# Mutations in a minibinder against a Bacillales four-helix bundle protein

The binder covered a mostly helical surface of its target, a four-helix bundle protein from Bacillales. Exposed hydrophobic side chains ran across this site, with glutamates along one helix and a basic loop at one end.

Target sequence, possibly one domain of the protein: MTVFAKCRDLIAYTFQITNNTTRFPKRIRFTVTNRLQEMTLLMYENLLMANEIFPVDAEDVRERKRYQQKTLALSKQVLFLIELSLEQGRIEAGSASYWSGLVEEVQKLTGKWMQSDSRRFQNL

Starting binder, 64 residues: MRRYNLSGLTSADVRAVRRFLRRMRALVRRMKREGASEDEINAALDAEIEASKNPAVRRLFAGE

A model of the two together, with the target as the first chain:
């Protein structure tokens, strides 16, 4: 499965679980819910931006990698908020594990992509 | 939960959803400054979601 497809799975689950007003009441819509939703969208957007850069020099390689790294940085914040949601009793351990698993798959696939790029563009 | 299919989500779709999120945050800040209640704010946000014609916004917030 591509990193883009997995990141879309993550976005879908994030909106599905955070749109549940029993688990994520409307009063936290703009502190917790919105934050989780936006960060997963940003993860995806940064991957798309990286994919739009076909490097022709070292600066392009660095810029492409910077977008990939932004996705990884955002993923850590998403994992933190999932853990916080579990600690606050908003979600069950099974849901937290599944949700975190989606994030971790995006991290893994992003890392593999960066490794492939490192080999592919080593002479730029 | 039956369906959140995001096949074909484009960069333009993501930008539109993020812009919509920013607009909603701005609306919340303005309504809080004007003294609106939580219920009034949430009603206004629900109205914004319902009024949106953007397919990606509707898929993610309106369940379409």
């Amino acid at each position: 499965m591509t990193v883009f497809a997995k990141c879309r799975d993550l976005i879908a689950y994030t909106f599905q679980i955070t749109n549940n007003t029993t688990r994520f009441p409307k009063r936290i819509r703009f502190t917790v819910t919105n934050r989780l939703q936006e960060m997963t969208l940003l993860m995806y957007e940064n991957l798309l931006m990286a994919n739009e850069i076909f490097p022709v020099d070292a600066e392009d390689v660095r810029e492409r990698k910077r977008y990939q790294q932004k996705t990884l940085a955002l993923s850590k914040q998403v994992l933190f908020l999932i853990e916080l949601s579990l600690e606050q009793g908003r979600i069950e351990a099974g849901s937290a594990s599944y949700w975190s698993g989606l994030v971790e798959e995006v991290q893994k696939l992003t890392g593999k992509w960066m490794q492939s790029d490192s080999r592919r563009f080593q002479n730029l | 939960m039956r369906r959140y299919n995001l096949s074909g989500l484009t960069s333009a779709d993501v930008r539109a959803v993020r812009r919509f999120l920013r607009r909603m945050r701005a609306l919340v800040r303005r309504m809080k400054r004007e003294g609106a209640s939580e219920d009034e704010i949430n009603a206004a946000l629900d109205a914004e979601i319902e009024a949106s014609k953007n397919p990606a916004v509707r898929r993610l917030f309106a369940g379409e």

All structures and outcomes were computed, and none was measured. Each candidate was made from the running best and compared with it, and mutations always refer to the binder.

1. E38W replaced a helix 2 glutamate that only grazed target R27. The predicted association deteriorated. No reliable pose emerged, but an acidic side chain may suit the basic loop better than a bulky indole.

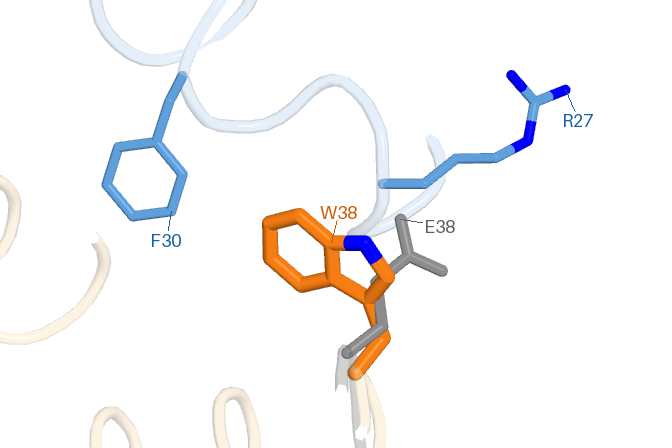
E38W beside target R27 and F30, with the old side chain gray, the new one orange and target residues blue. Throughout, dashed lines are the polar contacts of just the one model drawn; the text goes by what most predictions agree on, which may be fewer bonds.

2. R25S shortened a helix 1 arginine that formed a salt bridge with target E38. The likely effect was weaker predicted binding. The complex could not be modelled with confidence, although serine presumably lacked the reach and charge to pair with that glutamate.

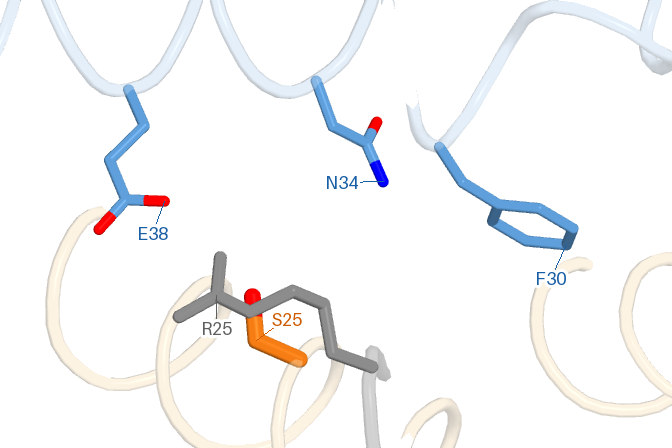
R25S with target F30, N34 and E38.

3. V28R replaced a helix 1 valine resting against target F30. With it introduced, the computed affinity rose sharply, and this candidate became the running best. The arginine lay along target R27 and hydrogen-bonded to the backbone of target K26, R27 and R29. These bonds probably outweighed the nearby positive charge of target R29 and the loss of the binder R25 salt bridge.

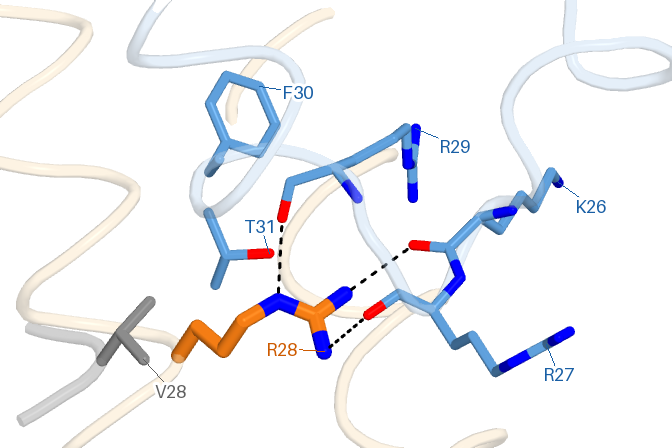
V28R with target K26, R27, R29, F30 and T31.

4. D46Y/F61W changed a helix 2 aspartate paired with target K26 and R29, and a helix 3 phenylalanine touching target F15, N19 and F30. The modelled verdict was much worse binding. There was no dependable pose, and either lost charge pairing or crowding by the larger rings could have been responsible.

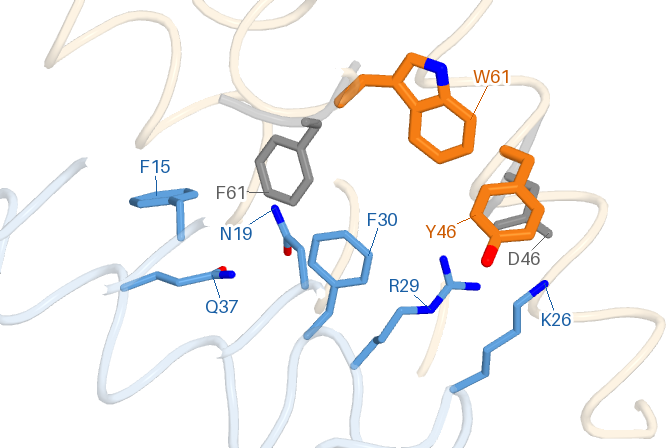
D46Y/F61W laid onto the earlier pose, with target F15, N19, K26, R29, F30 and Q37.

5. V17T put a hydroxyl on a helix 1 side chain that contacted target F15 and L41. The predicted association deteriorated markedly. Threonine kept both contacts, but binder L9 lost its packing and backbone hydrogen bond with target Y44. A polar group in this hydrophobic patch was probably costly despite the similar shape.

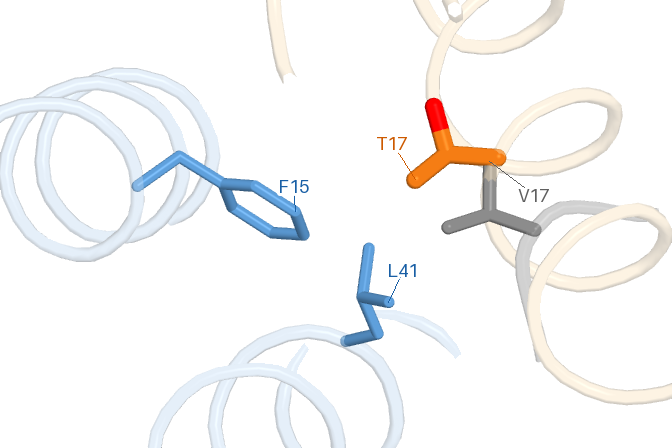
V17T with target F15 and L41.

6. S11L enlarged a helix 1 serine that scarcely reached target E45 and L48. The expected effect was stronger binding, and the mutation joined V28R in the running best. Leucine settled against target E45, L48 and M49, apparently covering nonpolar surface that serine had left open.

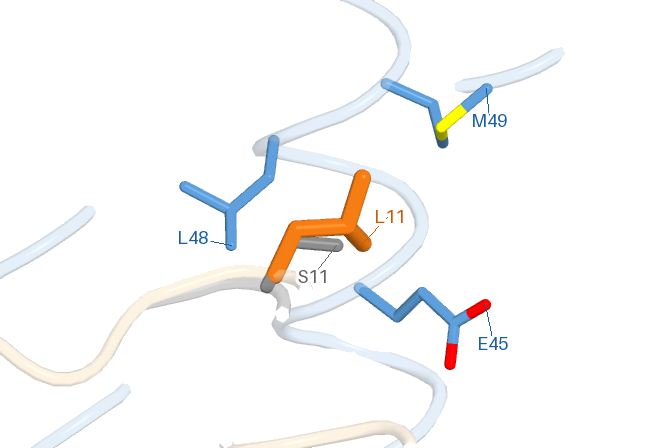
S11L with target E45, L48 and M49.

7. V14L/R28E altered two helix 1 residues, a valine against target L41 and Y44 and the arginine bonded to the target loop. With both introduced, the computed affinity fell steeply. The leucine touched target Y44 and E45 but not L41, and binder L9 lost its hydrogen bond to target Y44. The glutamate met target F30 without bonding to the loop. Either mutation could have accounted for the decline.

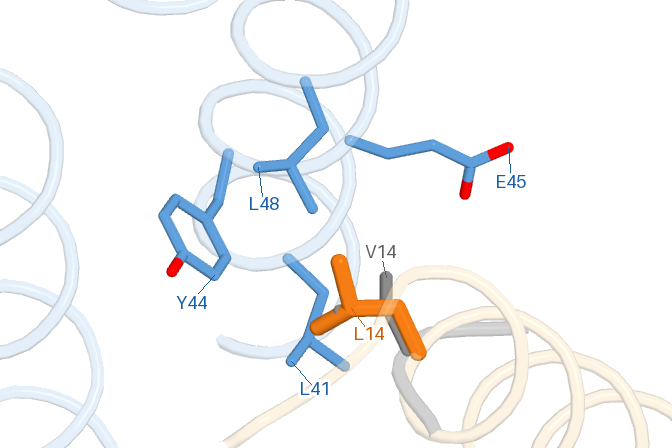
V14L with target L41, Y44, E45 and L48.

8. R18N replaced a helix 1 arginine that formed salt bridges with target E38 and E45 and lay across target L41 and L42. Binding was predicted to worsen. Asparagine retained only the contact with target L41, which suggested that the position needed length and positive charge to span the two glutamates.

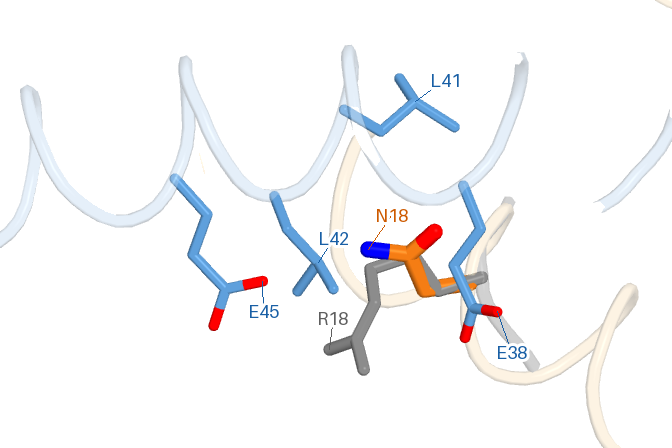
R18N with target E38, L41, L42 and E45.

9. D46S removed the helix 2 carboxylate that paired with target K26 and R29. The modelled association deteriorated. Serine made no persistent contact, and binder N42 lost a hydrogen bond to target R29. This single mutation supported a role for negative charge opposite the basic loop.

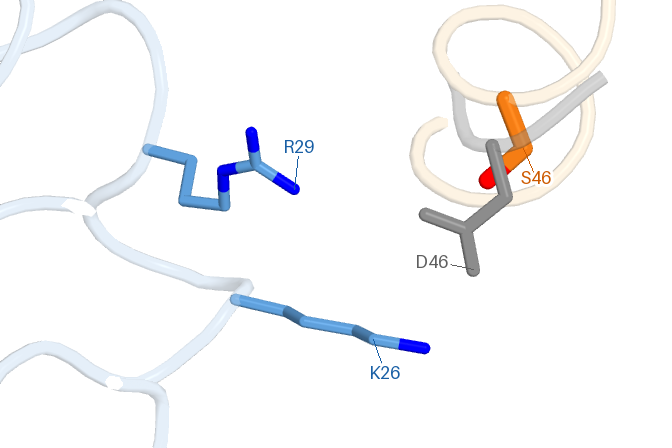
D46S with target K26 and R29.

10. R3H changed an arginine in the binder's N-terminal loop that only brushed target Q16. The predicted effect was weaker binding. Histidine found no lasting partner, and so small a change in contacts did not explain the result.

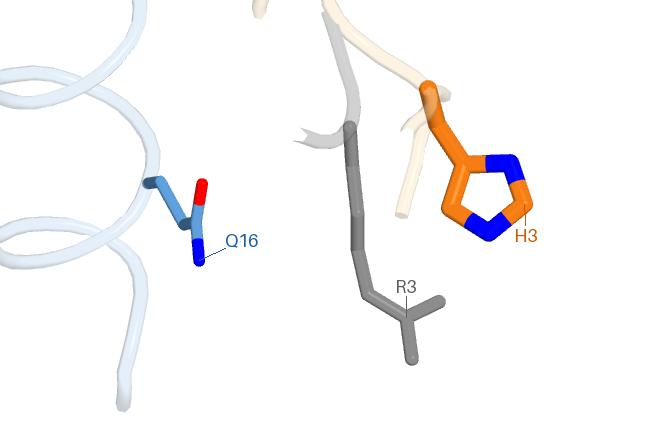
R3H with target Q16.

11. R2M replaced the neighboring loop arginine, which lay against target D9 in a salt bridge. With it introduced, the computed affinity held about steady, and the running best was retained. Methionine made a backbone hydrogen bond with target Q16, and binder L21 gained one with target N34. The salt bridge seemed either dispensable or compensated.

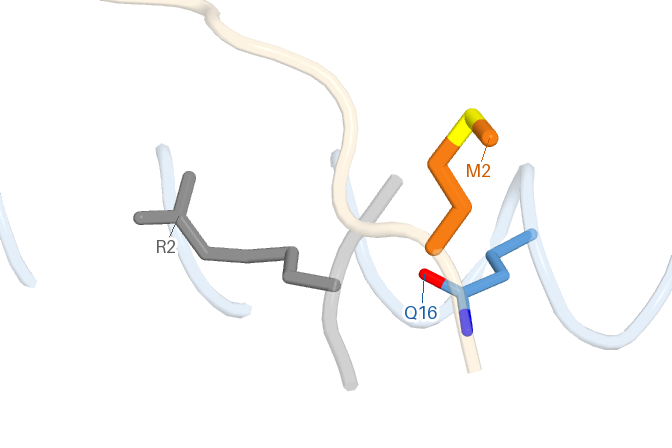
R2M with target Q16, the old binder laid onto the new pose.

12. E38A/F61M changed the helix 2 glutamate, now against target R27, and the helix 3 phenylalanine on target F15, N19 and F30. The modelled verdict was far poorer binding. No trustworthy pose was obtained. Loss of the acid or the aromatic ring may have mattered, but their effects could not be separated.

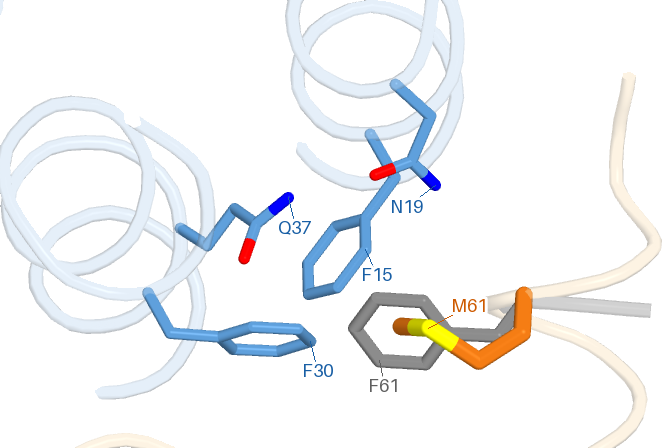
F61M laid onto the earlier pose, with target F15, N19, F30 and Q37.

13. L9F/L45V replaced a loop leucine held to target Y44 by packing and a backbone hydrogen bond, and a helix 2 leucine on target F30. The predicted association improved, and both mutations entered the running best. Phenylalanine kept the interactions with target Y44 and also reached target R8, while valine touched target R29 and F30. Binder R25 regained its salt bridge with target E38. The broader ring may have filled its site better, but neither mutation was tested alone.

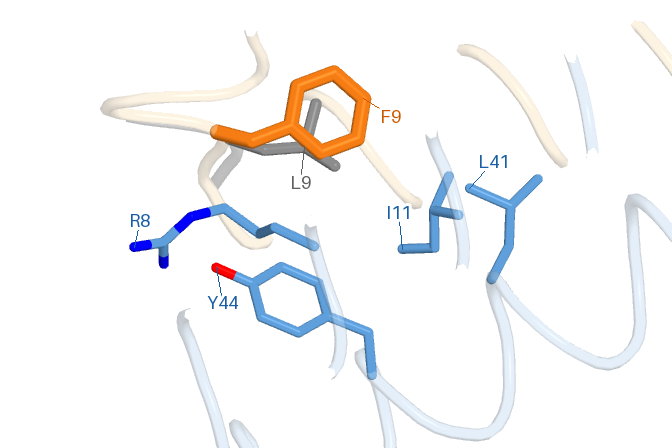
L9F with target R8, I11, L41 and Y44.

14. R2E/Y4H altered two N-terminal loop residues. The arginine now only grazed target Q16, whereas the tyrosine covered target A12, F15 and Q16 and hydrogen-bonded to target N19. Expected binding became neither stronger nor weaker, and the pair was not kept. Glutamate had no stable contact and histidine scarcely met target D9, so the tyrosine's contacts were perhaps worth less than they appeared.

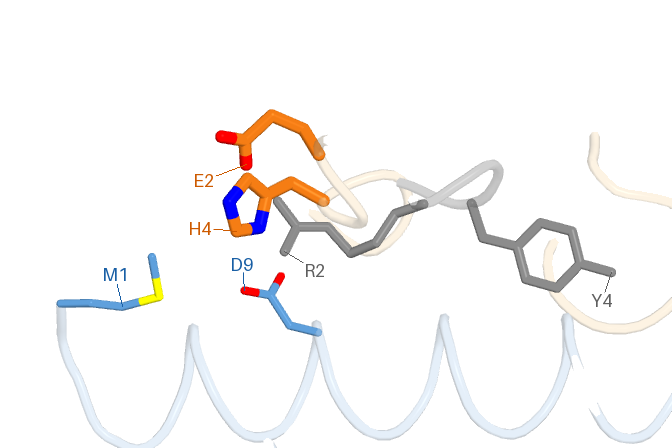
R2E/Y4H with target M1 and D9, the old binder laid onto the new pose.

15. R18H replaced the helix 1 arginine that bridged target E38 and E45 over L41 and L42. With it introduced, the computed affinity fell. Histidine touched target E38, L41 and L42 and hydrogen-bonded to target E45, but formed neither salt bridge. As with asparagine, a shorter and largely neutral side chain seemed a poor substitute.

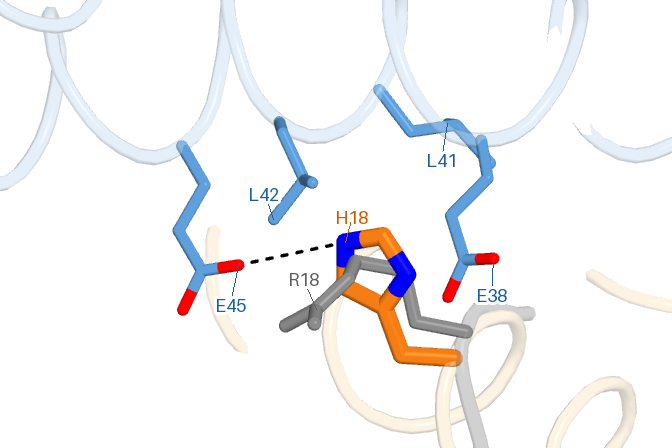
R18H with target E38, L41, L42 and E45.

16. L6F enlarged a loop leucine that sat against target R8, I11 and A12, with a backbone hydrogen bond to target R8. Binding was predicted to worsen greatly. The ring additionally reached target F15, but binder F9 lost its hold on target R8 and Y44. The extra bulk probably displaced that part of the binder loop.

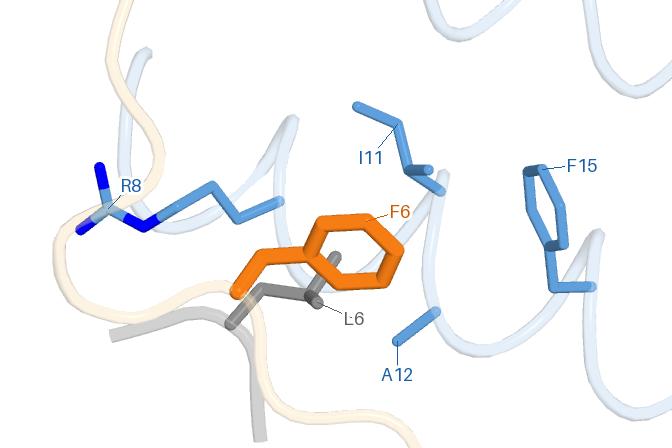
L6F with target R8, I11, A12 and F15.

17. Y4S/R15K changed the loop tyrosine contacting target A12, F15, Q16 and N19, and a helix 1 arginine salt-bridged to target E45. The modelled association seemed to hold, and the running best stayed as it was. Serine made no consistent contact, and lysine touched target E45 without a salt bridge. The tyrosine again appeared replaceable.

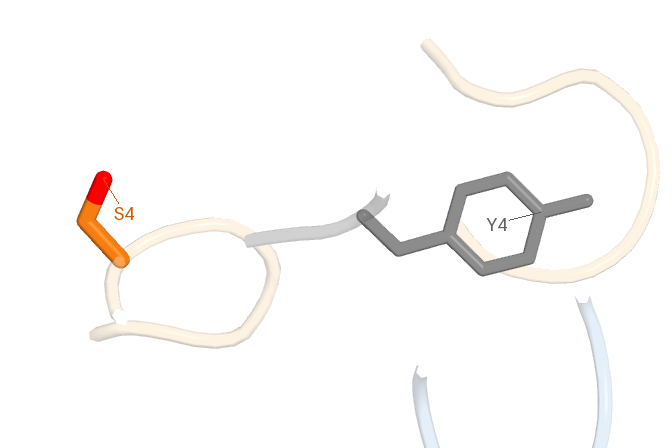
Y4S, the old binder laid onto the new pose, with no target residue near enough to draw.

18. R3K exchanged the loop arginine that brushed target Q16 for another basic residue. The predicted effect on binding was negligible, and the mutation was not carried forward. Lysine made a backbone hydrogen bond with target Q16. Taken with R3H, this hinted that positive charge was useful here.

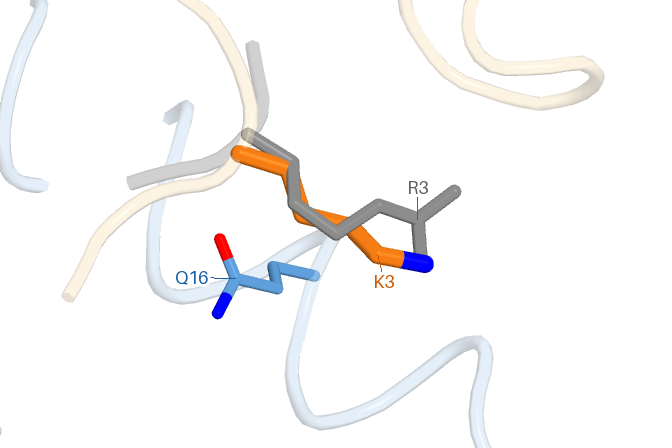
R3K with target Q16.

19. N42Q lengthened a helix 2 asparagine that lay against target K26 and hydrogen-bonded to its backbone and to target R29. With it introduced, the computed affinity dropped sharply. Glutamine still touched target K26 but made none of those bonds, and binder V45 lost contact with target R29. The added methylene probably moved the amide out of register with the loop.

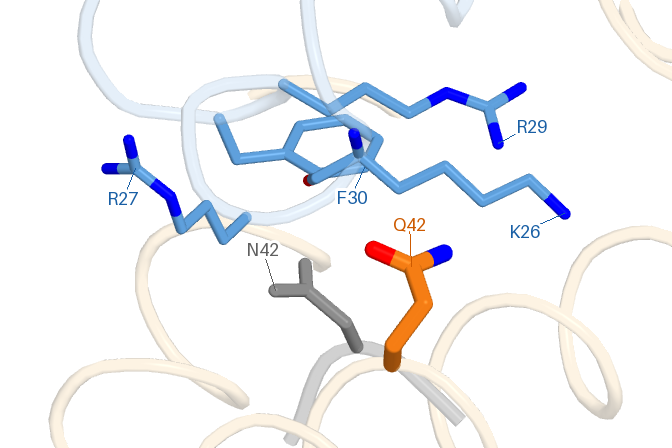
N42Q with target K26, R27, R29 and F30.

The best design overall was candidate 13, which carried L9F/S11L/V28R/L45V. It was predicted to bind far better than the start, and its interface was modelled with confidence.

Final binder: MRRYNLSGFTLADVRAVRRFLRRMRALRRRMKREGASEDEINAAVDAEIEASKNPAVRRLFAGE

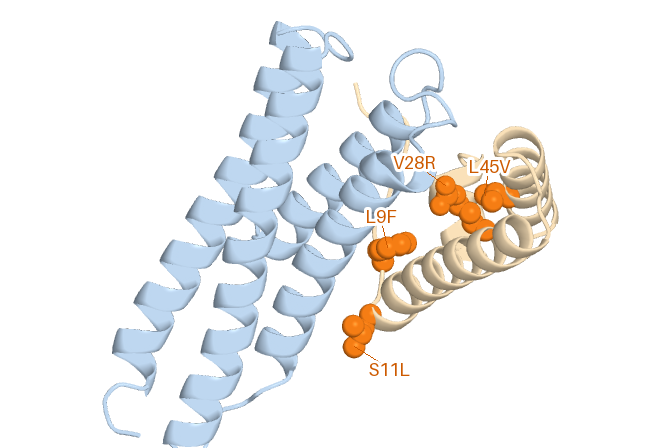
The final complex, with the target pale blue, the binder pale orange and side chains that differ from the start as orange spheres.

Along the target's helices, the predictions favored closely fitted hydrophobic side chains. Binder L6 covered target I11 and A12, binder L11 reached target L48 and M49, and binder V14 and V17 rested on target L41. Binder F9, favored together with V45, held target Y44, and every candidate seen to lose that backbone hydrogen bond fared much worse. Binder F61 lay on target F15, although its replacements were tested only in pairs.

Among the polar positions, the predictions favored binder R18 and R25 facing the target's glutamates, and binder E38, D46 and the short amide of N42 near its basic loop. Arginine was also preferred at binder position 28, although in the final model it only rested on target F30. Binder positions 2, 4 and 15 appeared tolerant, and position 3 accepted lysine but not histidine. The predictions argued against extra bulk at binder position 6, a polar group at 17, a longer amide at 42, and loss of charge at 18, 25 or 46.